How does a binder hold a surface that mixes oily side chains with charged ones? The target, a YbaB/EbfC family nucleoid-associated protein from Flavicella, offers helices on which leucines and isoleucines sit among lysines and glutamates, with phenylalanines in nearby loops. A partner has to cover the nonpolar patches without stranding charges away from water. All structures and binding effects described here are computed, and none has been measured.

The target sequence is: MEKNAKEILSELEKTQAKIVSKKEHLRTVFIDGESGNGLVVATITGNKKVVNIAIDDSVLNNRSVLEEHLITALNDALDKASDIREKEISNIKKEEFPYVLNF

The starting design, an 84-residue minibinder, is: HNSKKKRKEEDEEAIKEFIEQMIIIIRKQIMYIIKIIIALIKAIKAGGNKKNKEEIKELKKELKENIEILKRMIKLGPDIVKAL

In silico complex, binder last:
């Protein structure tokens, strides 16, 4: 059954709203990155805001080692956030576009 | 990684298909608007009796509504692509 122009526009508006809603949900997702099997743990949101850093006392004695673990933990968290975002957007393309576009 | 590359290629193809379908939809809406305009011109040429005046008023309303739909479609398509 062929959709009329108003129905097509409504479906497009719903698709846009779903994309926006999914991106807003990422602000509420917490992601942990770690270094040294948990000696340093960085926690960020899906929108890449740093929320917490936990540091084991054993790495406080060497500035260079601490800096290296911090960088590693933060980059690990950032990489995970990027992967989650890419996966969520790809899922929207796979689920919505083939069915919405078949007019 | 091969999985990531395959996902990007599938995503790009989905966007292309979306754009192609949007062009088809917009063309169909333009053709419909042209049909309304032709009907309006015929009603105007037929003269100003009461029945024709009511038909002209109805066609003008339909024309305005369908132009608005077209404007929203033209804006929304690129907005969806940008949001991705």
């Amino acid at each position: 059954m062929e959709k009329n122009a108003k129905e097509i526009l409504s479906e497009l508006e719903k698709t846009q709203a779903k994309i926006v809603s999914k991106k807003e949900h990422l602000r509420t997702v917490f992601i942990d990155g770690e270094s040294g099997n948990g000696l340093v743990v960085a926690t960020i949101t899906g929108n890449k805001k740093v929320v917490n850093i936990a540091i084991d006392d054993s790495v406080l004695n060497n500035r260079s080692v601490l800096e290296e673990h911090l960088i590693t933990a933060l980059n690990d968290a950032l990489d995970k956030a990027s992967d989650i975002r890419e996966k969520e957007i790809s899922n929207i393309k796979k689920e919505e576009f083939p069915y919405v576009l078949n007019f | 990684h091969n999985s990531k590359k395959k996902r990007k290629e599938e995503d790009e193809e989905a966007i292309k298909e979306f754009i192609e379908q949007m062009i088809i939809i917009i063309r169909k809406q333009i053709m419909y608007i042209i049909k309304i305009i032709i009907a309006l011109i015929k009603a105007i040429k037929a003269g100003g009796n009461k029945k024709n005046k009511e038909e002209i008023k109805e066609l003008k309303k339909e024309l305005k509504e369908n132009i608005e739909i077209l404007k929203r479609m033209i804006k929304l398509g690129p907005d969806i692509v940008k949001a991705l």

Two binder helices meet the site. Each step makes replacements in the current lead, initially this design, and is judged against it.

What happens with leucine in place of Phe18 and asparagine in place of Asp79? The modelled interface deteriorates sharply, and no reliable pose emerges. The binder's Phe18 rests against the target's Leu12 and Phe97, while Asp79 only grazes target Gln16. Losing the broad aromatic ring is the likelier cause, although the two replacements cannot be separated.

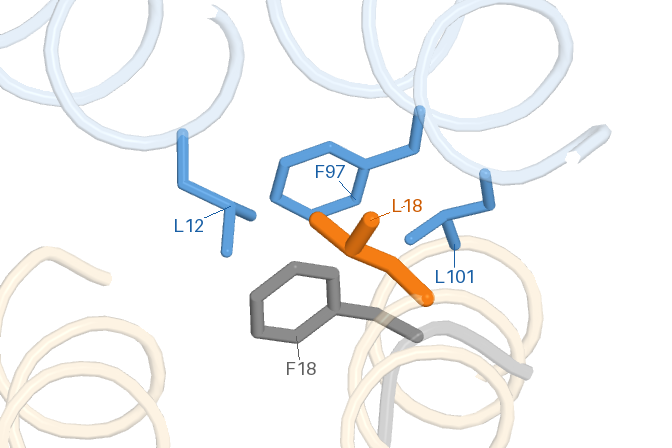
Leucine in place of Phe18, overlaid on the earlier pose near Leu12, Phe97 and Leu101, with the old side chain gray, the new one orange and target residues blue. The close-ups each come from a single predicted structure, whose polar contacts are dashed; only those that persist from model to model count as bonds in the text.

How does the design fare with glutamate in place of Asp11 and histidine in place of Phe18? It scores far below the current lead, with no dependable placement. Asp11 forms a hydrogen bond to target Ser90 and a salt bridge to Lys93, which a longer acid might misalign. Histidine keeps a ring at position 18, but a smaller, polar one that probably suits the oily patch poorly.

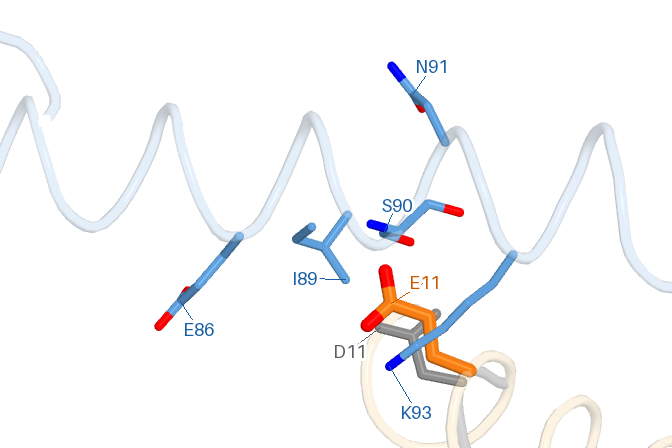
Glutamate in place of Asp11, overlaid on the earlier pose near target Glu86, Ser90 and Lys93.

What about phenylalanine in place of Ala14 and lysine in place of Glu20? Predicted affinity is higher, and this becomes the current lead. Alanine hardly reaches the target's Lys93 and Phe97, whereas the new ring lies against both. Position 20 has no lasting contact either way, so added nonpolar coverage is the plausible explanation. The gain comes despite losing the salt bridge from binder Lys4 to target Glu86 and the hydrogen bond to target Ser90.

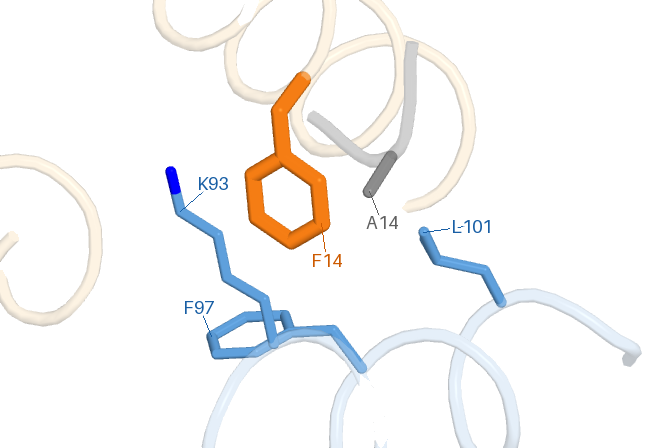
Phenylalanine in place of Ala14, with target Lys93, Phe97 and Leu101.

Now take isoleucine in place of Gln21 and leucine in place of Ala83: what follows? The pair is predicted to impair binding severely, leaving the pose uncertain. Gln21 leans on target Leu101, and Ala83 touches target Ile19 while its backbone hydrogen-bonds to Lys23. Nonpolar replacements look reasonable beside such neighbours, and the contacts do not explain the result.

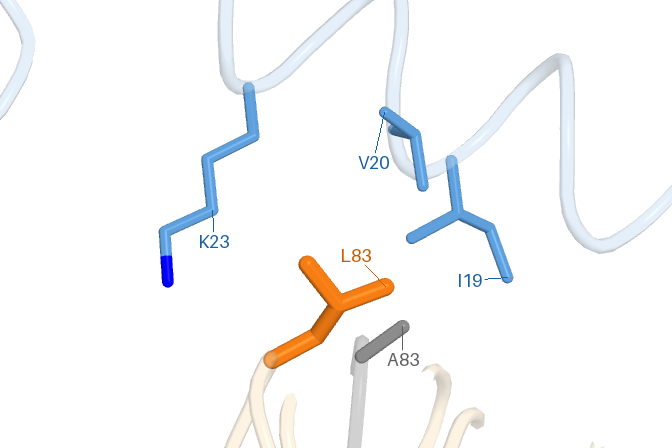
Leucine in place of Ala83, with target Ile19, Val20 and Lys23.

What comes of tyrosine in place of Ile69, histidine in place of Arg72 and glycine in place of Lys82? Predicted affinity is much lower, and the binder finds no convincing position. Ile69 fits against the target's Ala5 and Lys6, where tyrosine may be too bulky. Arg72 covers target Leu9 and pairs with Glu13, a salt bridge that histidine is unlikely to keep. Lys82 makes little contact, but glycine could weaken its helix.

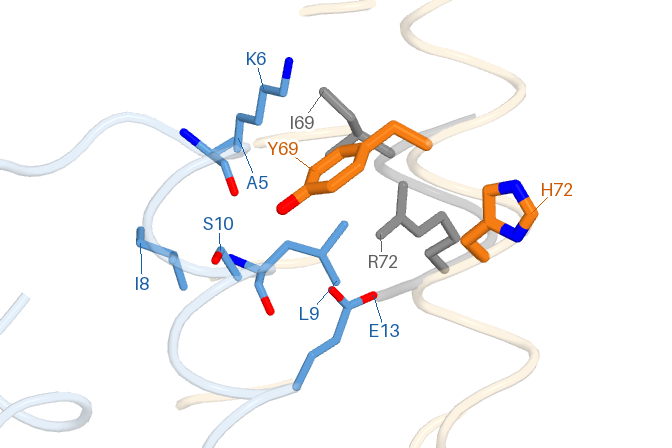
Tyrosine in place of Ile69 and histidine in place of Arg72, overlaid on the earlier pose near target Ala5, Lys6, Leu9 and Glu13.

And with histidine in place of Gln29, leucine in place of Met73 and valine in place of Leu76? The modelled interface improves, and all three are carried forward. His29 settles against target Ala5, which glutamine only brushed. Position 73 moves from target Ala5 to Leu9, and position 76 trades Gln16 for Leu9 while keeping Leu12 and Glu13. Closer enclosure of that leucine may help, though no single replacement can take the credit.

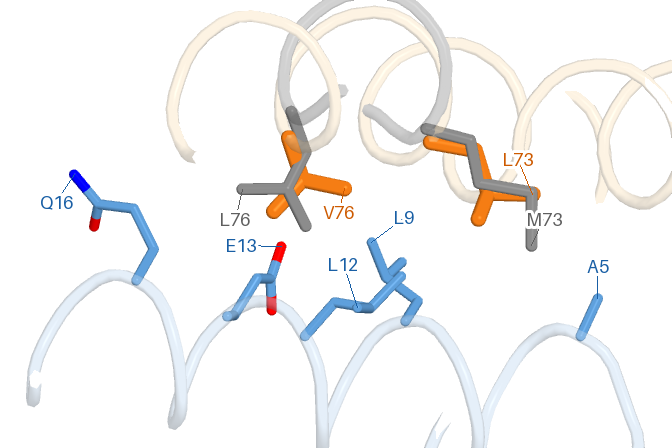
Valine in place of Leu76 and leucine in place of Met73, with target Ala5, Leu9, Leu12, Glu13 and Gln16.

What is the effect of alanine in place of Arg72 and proline in place of Asp79? The variant scores below the current lead and is set aside. Alanine still touches target Leu9 but gives up the salt bridge to Glu13. Proline keeps the contact with target Gln16, yet lacks the backbone hydrogen a helix normally uses. Either could account for the decline.

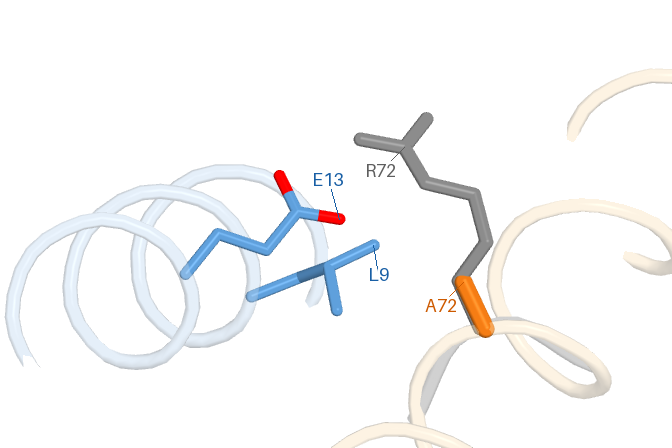
Alanine in place of Arg72, with target Leu9 and Glu13.

Suppose we put tyrosine in place of Phe18 and glutamate in place of Val76? The modelled interface deteriorates greatly, with no trustworthy pose. Phe18 now sits against the target's Phe97 and Leu101, and Val76 against Leu9, Leu12 and Glu13. Both replacements bring polar groups into nonpolar surroundings, and the new glutamate may also be repelled by target Glu13.

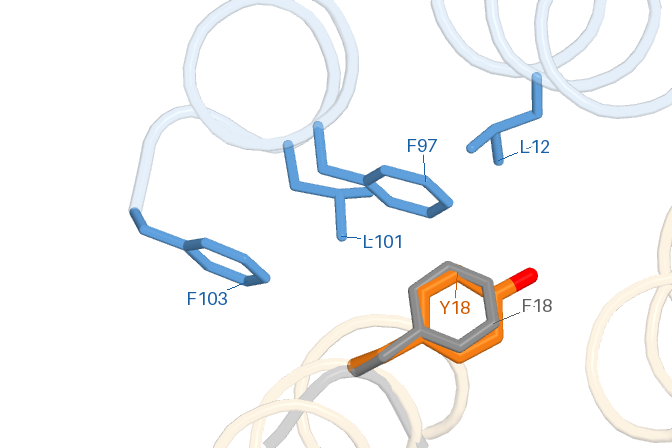
Tyrosine in place of Phe18, overlaid on the earlier pose near target Leu12, Phe97, Leu101 and Phe103.

How do alanine in place of Phe18 and valine in place of Ile80 compare? They score far below the current lead, and the placement is again uncertain. Ile80 spans the target's Leu12, Gln16 and Phe97, and Phe18 also covers Phe97. Shrinking both plausibly leaves a hollow around that target ring.

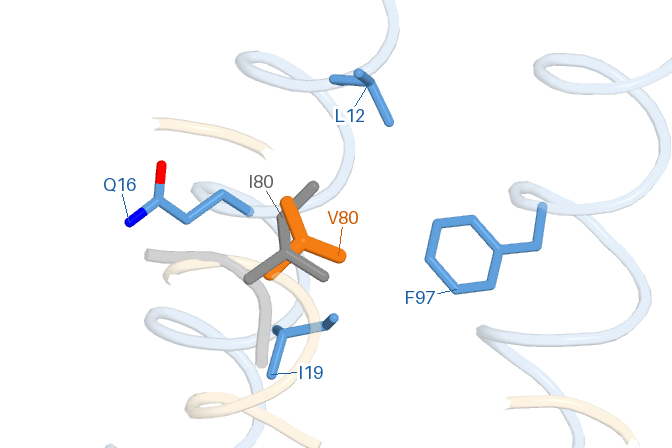
Valine in place of Ile80, with target Leu12, Gln16, Ile19 and Phe97.

What results from tyrosine in place of Phe14, valine in place of Arg72 and isoleucine in place of Asp79? Predicted affinity is far lower, and no pose is secure. Tyrosine adds a hydroxyl to the ring lying on the target's Lys93 and Phe97, valine cannot pair with target Glu13, and isoleucine puts an oily group beside polar Gln16. Which matters most is unresolved.

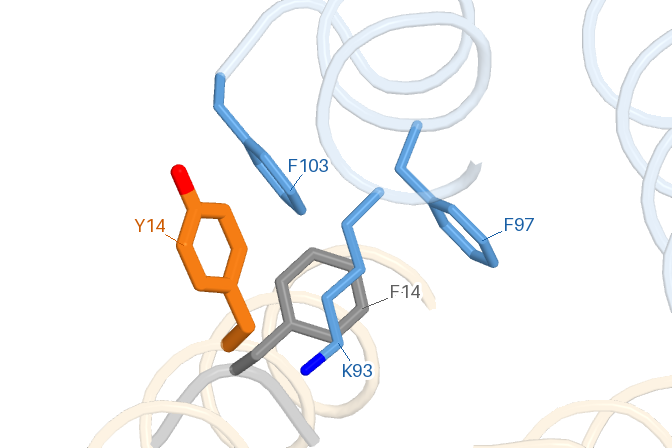
Tyrosine in place of Phe14, overlaid on the earlier pose near target Lys93, Phe97 and Phe103.

What of lysine in place of Arg7, leucine in place of Phe14 and asparagine in place of Phe18? Together they are predicted to impair binding greatly, and the model cannot place the binder reliably. Lysine retains the charge that Arg7 offers target Glu86. The other two replacements remove both binder rings from target Phe97, which seems the heavier loss.

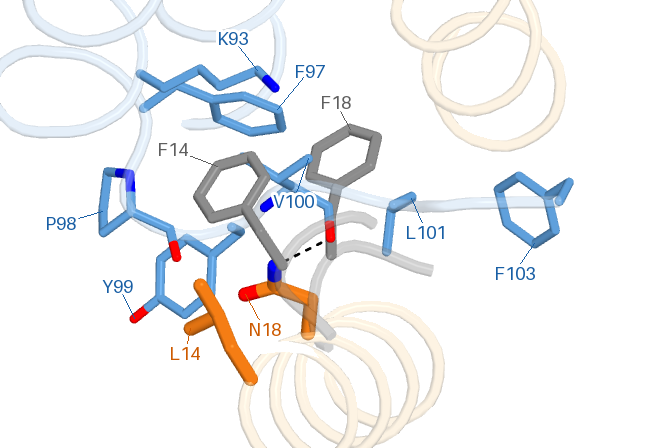
Asparagine in place of Phe18 and leucine in place of Phe14, with target Lys93, Phe97, Leu101 and Phe103.

Where do lysine in place of Ile80 and methionine in place of Ala83 take us? The design scores far below the current lead, without a credible pose. Lysine brings a charge to where isoleucine meets the target's Leu12 and Phe97, and burying it would probably be costly. The effect of methionine near target Ile19 cannot be told apart.

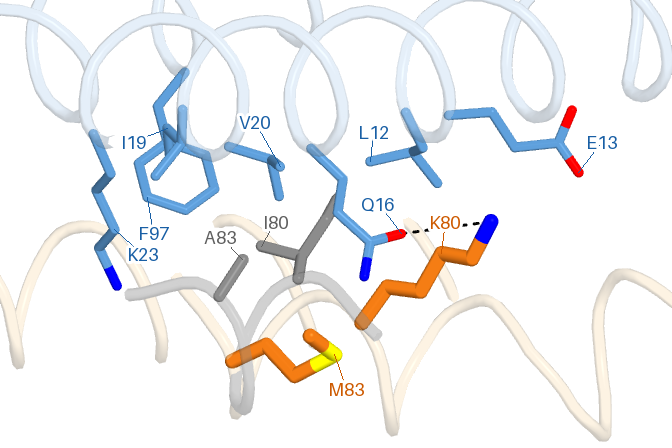
Lysine in place of Ile80 and methionine in place of Ala83, with target Leu12, Gln16, Ile19, Lys23 and Phe97.

What happens with histidine in place of Asp11, alanine in place of Glu17 and leucine in place of Ala83? This combination is predicted to improve binding and becomes the current lead. His11 exchanges the salt bridge with target Lys93 for a hydrogen bond. Ala17 keeps the contact with target Phe103 while removing a charge beside that ring. Leu83 loses the backbone bond to target Lys23 but covers Val20 as well as Ile19. This same leucine was part of a much poorer variant earlier, so its surroundings or accompanying replacements appear to matter.

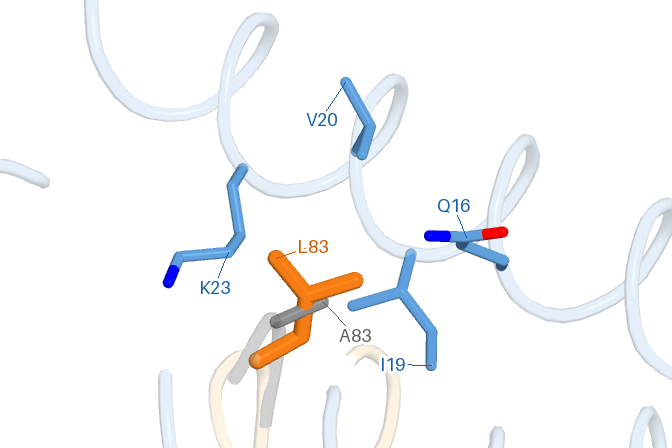
Leucine in place of Ala83, with target Gln16, Ile19, Val20 and Lys23.

How about isoleucine in place of Gln21 and methionine in place of Leu84? Predicted affinity is higher, and both are kept. Ile21 exchanges target Leu101 for Tyr99 while holding Val100 and Phe103, and binder Lys20 and Ile24 now join it on Phe103. At the binder's tip, leucine touched target Ile89 and Phe97, with a backbone bond to Arg85; flexible methionine reaches Ile19, Ile92, Lys93 and Phe97. Broader nonpolar coverage is the likely benefit. Ile21 and Leu83, which scored so poorly together before, now coexist in the current lead, a reversal the contacts do not clearly explain.

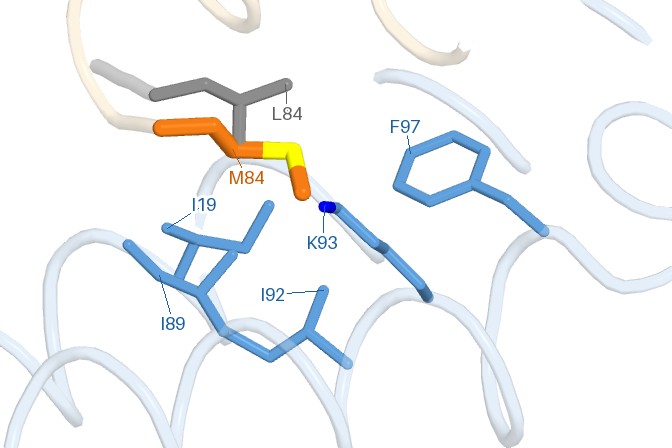
Methionine in place of Leu84, with target Ile19, Ile89, Ile92, Lys93 and Phe97.

What follows from leucine in place of Arg7, lysine in place of Arg72 and methionine in place of Leu73? The modelled interface deteriorates, so the current lead stands. Methionine adds the target's Ala5 and Ile8 to its contact with Leu9, but the salt bridges to target Glu86 and Glu13 both disappear, the latter even though lysine is positive. Those losses may outweigh the extra packing.

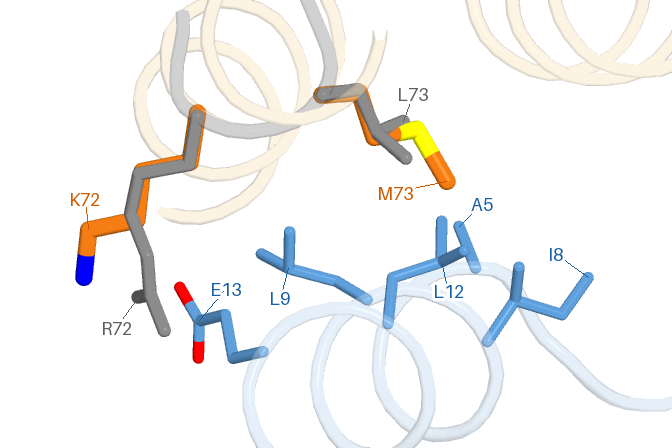
Methionine in place of Leu73 and lysine in place of Arg72, with target Ala5, Ile8, Leu9 and Glu13.

And serine in place of Ala17 with valine in place of Ile25? Predicted affinity is essentially unchanged, and neither is adopted. Serine still touches target Phe103 and valine still touches target Ile8, suggesting some tolerance at both positions. Binder Asp79 loses a hydrogen bond to target Gln16 at no evident cost.

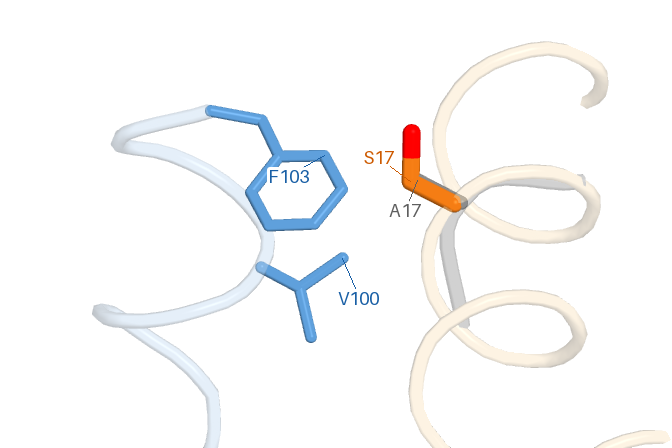
Serine in place of Ala17, with target Val100 and Phe103.

The best design overall is the one that gained Ile21 and Met84. It scores far above the start, and its interface is predicted with confidence.

Its sequence is: HNSKKKRKEEHEEFIKAFIKIMIIIIRKHIMYIIKIIIALIKAIKAGGNKKNKEEIKELKKELKENIEILKRLIKVGPDIVKLM

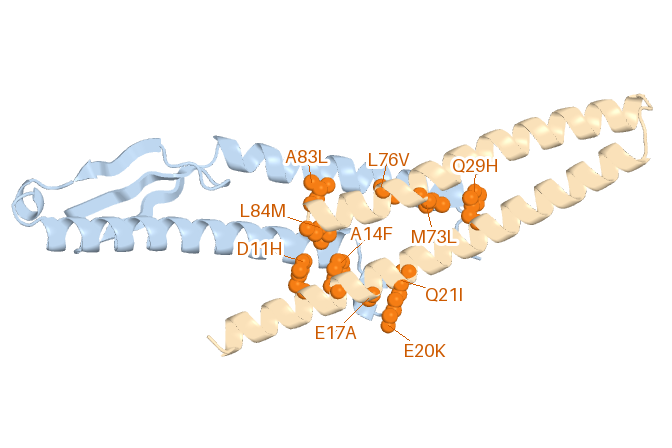
The whole final complex, with the target pale blue, the binder pale orange and side chains that differ from the start as orange spheres.

What, then, does this target want? The predictions favor a nonpolar enclosure for its Phe97, built from binder Phe14, Phe18, Ile80 and Met84. They favor compact oily side chains at binder positions 69, 73 and 76 along the target's Leu9 and Leu12, isoleucine at 21 against its Tyr99, Val100 and Phe103, and leucine at 83 over its Ile19 and Val20. Around this core, binder Arg72 and Arg7 pair with target Glu13 and Glu86, and His11 hydrogen-bonds to target Lys93.

The predictions argue against replacing Phe18 or Arg72, shrinking Ile80, putting charges at binder positions 76 or 80, and introducing glycine or proline into the second helix. Every step changed several residues at once, so these preferences are inferences, and a replacement that scores poorly in one setting may still suit another.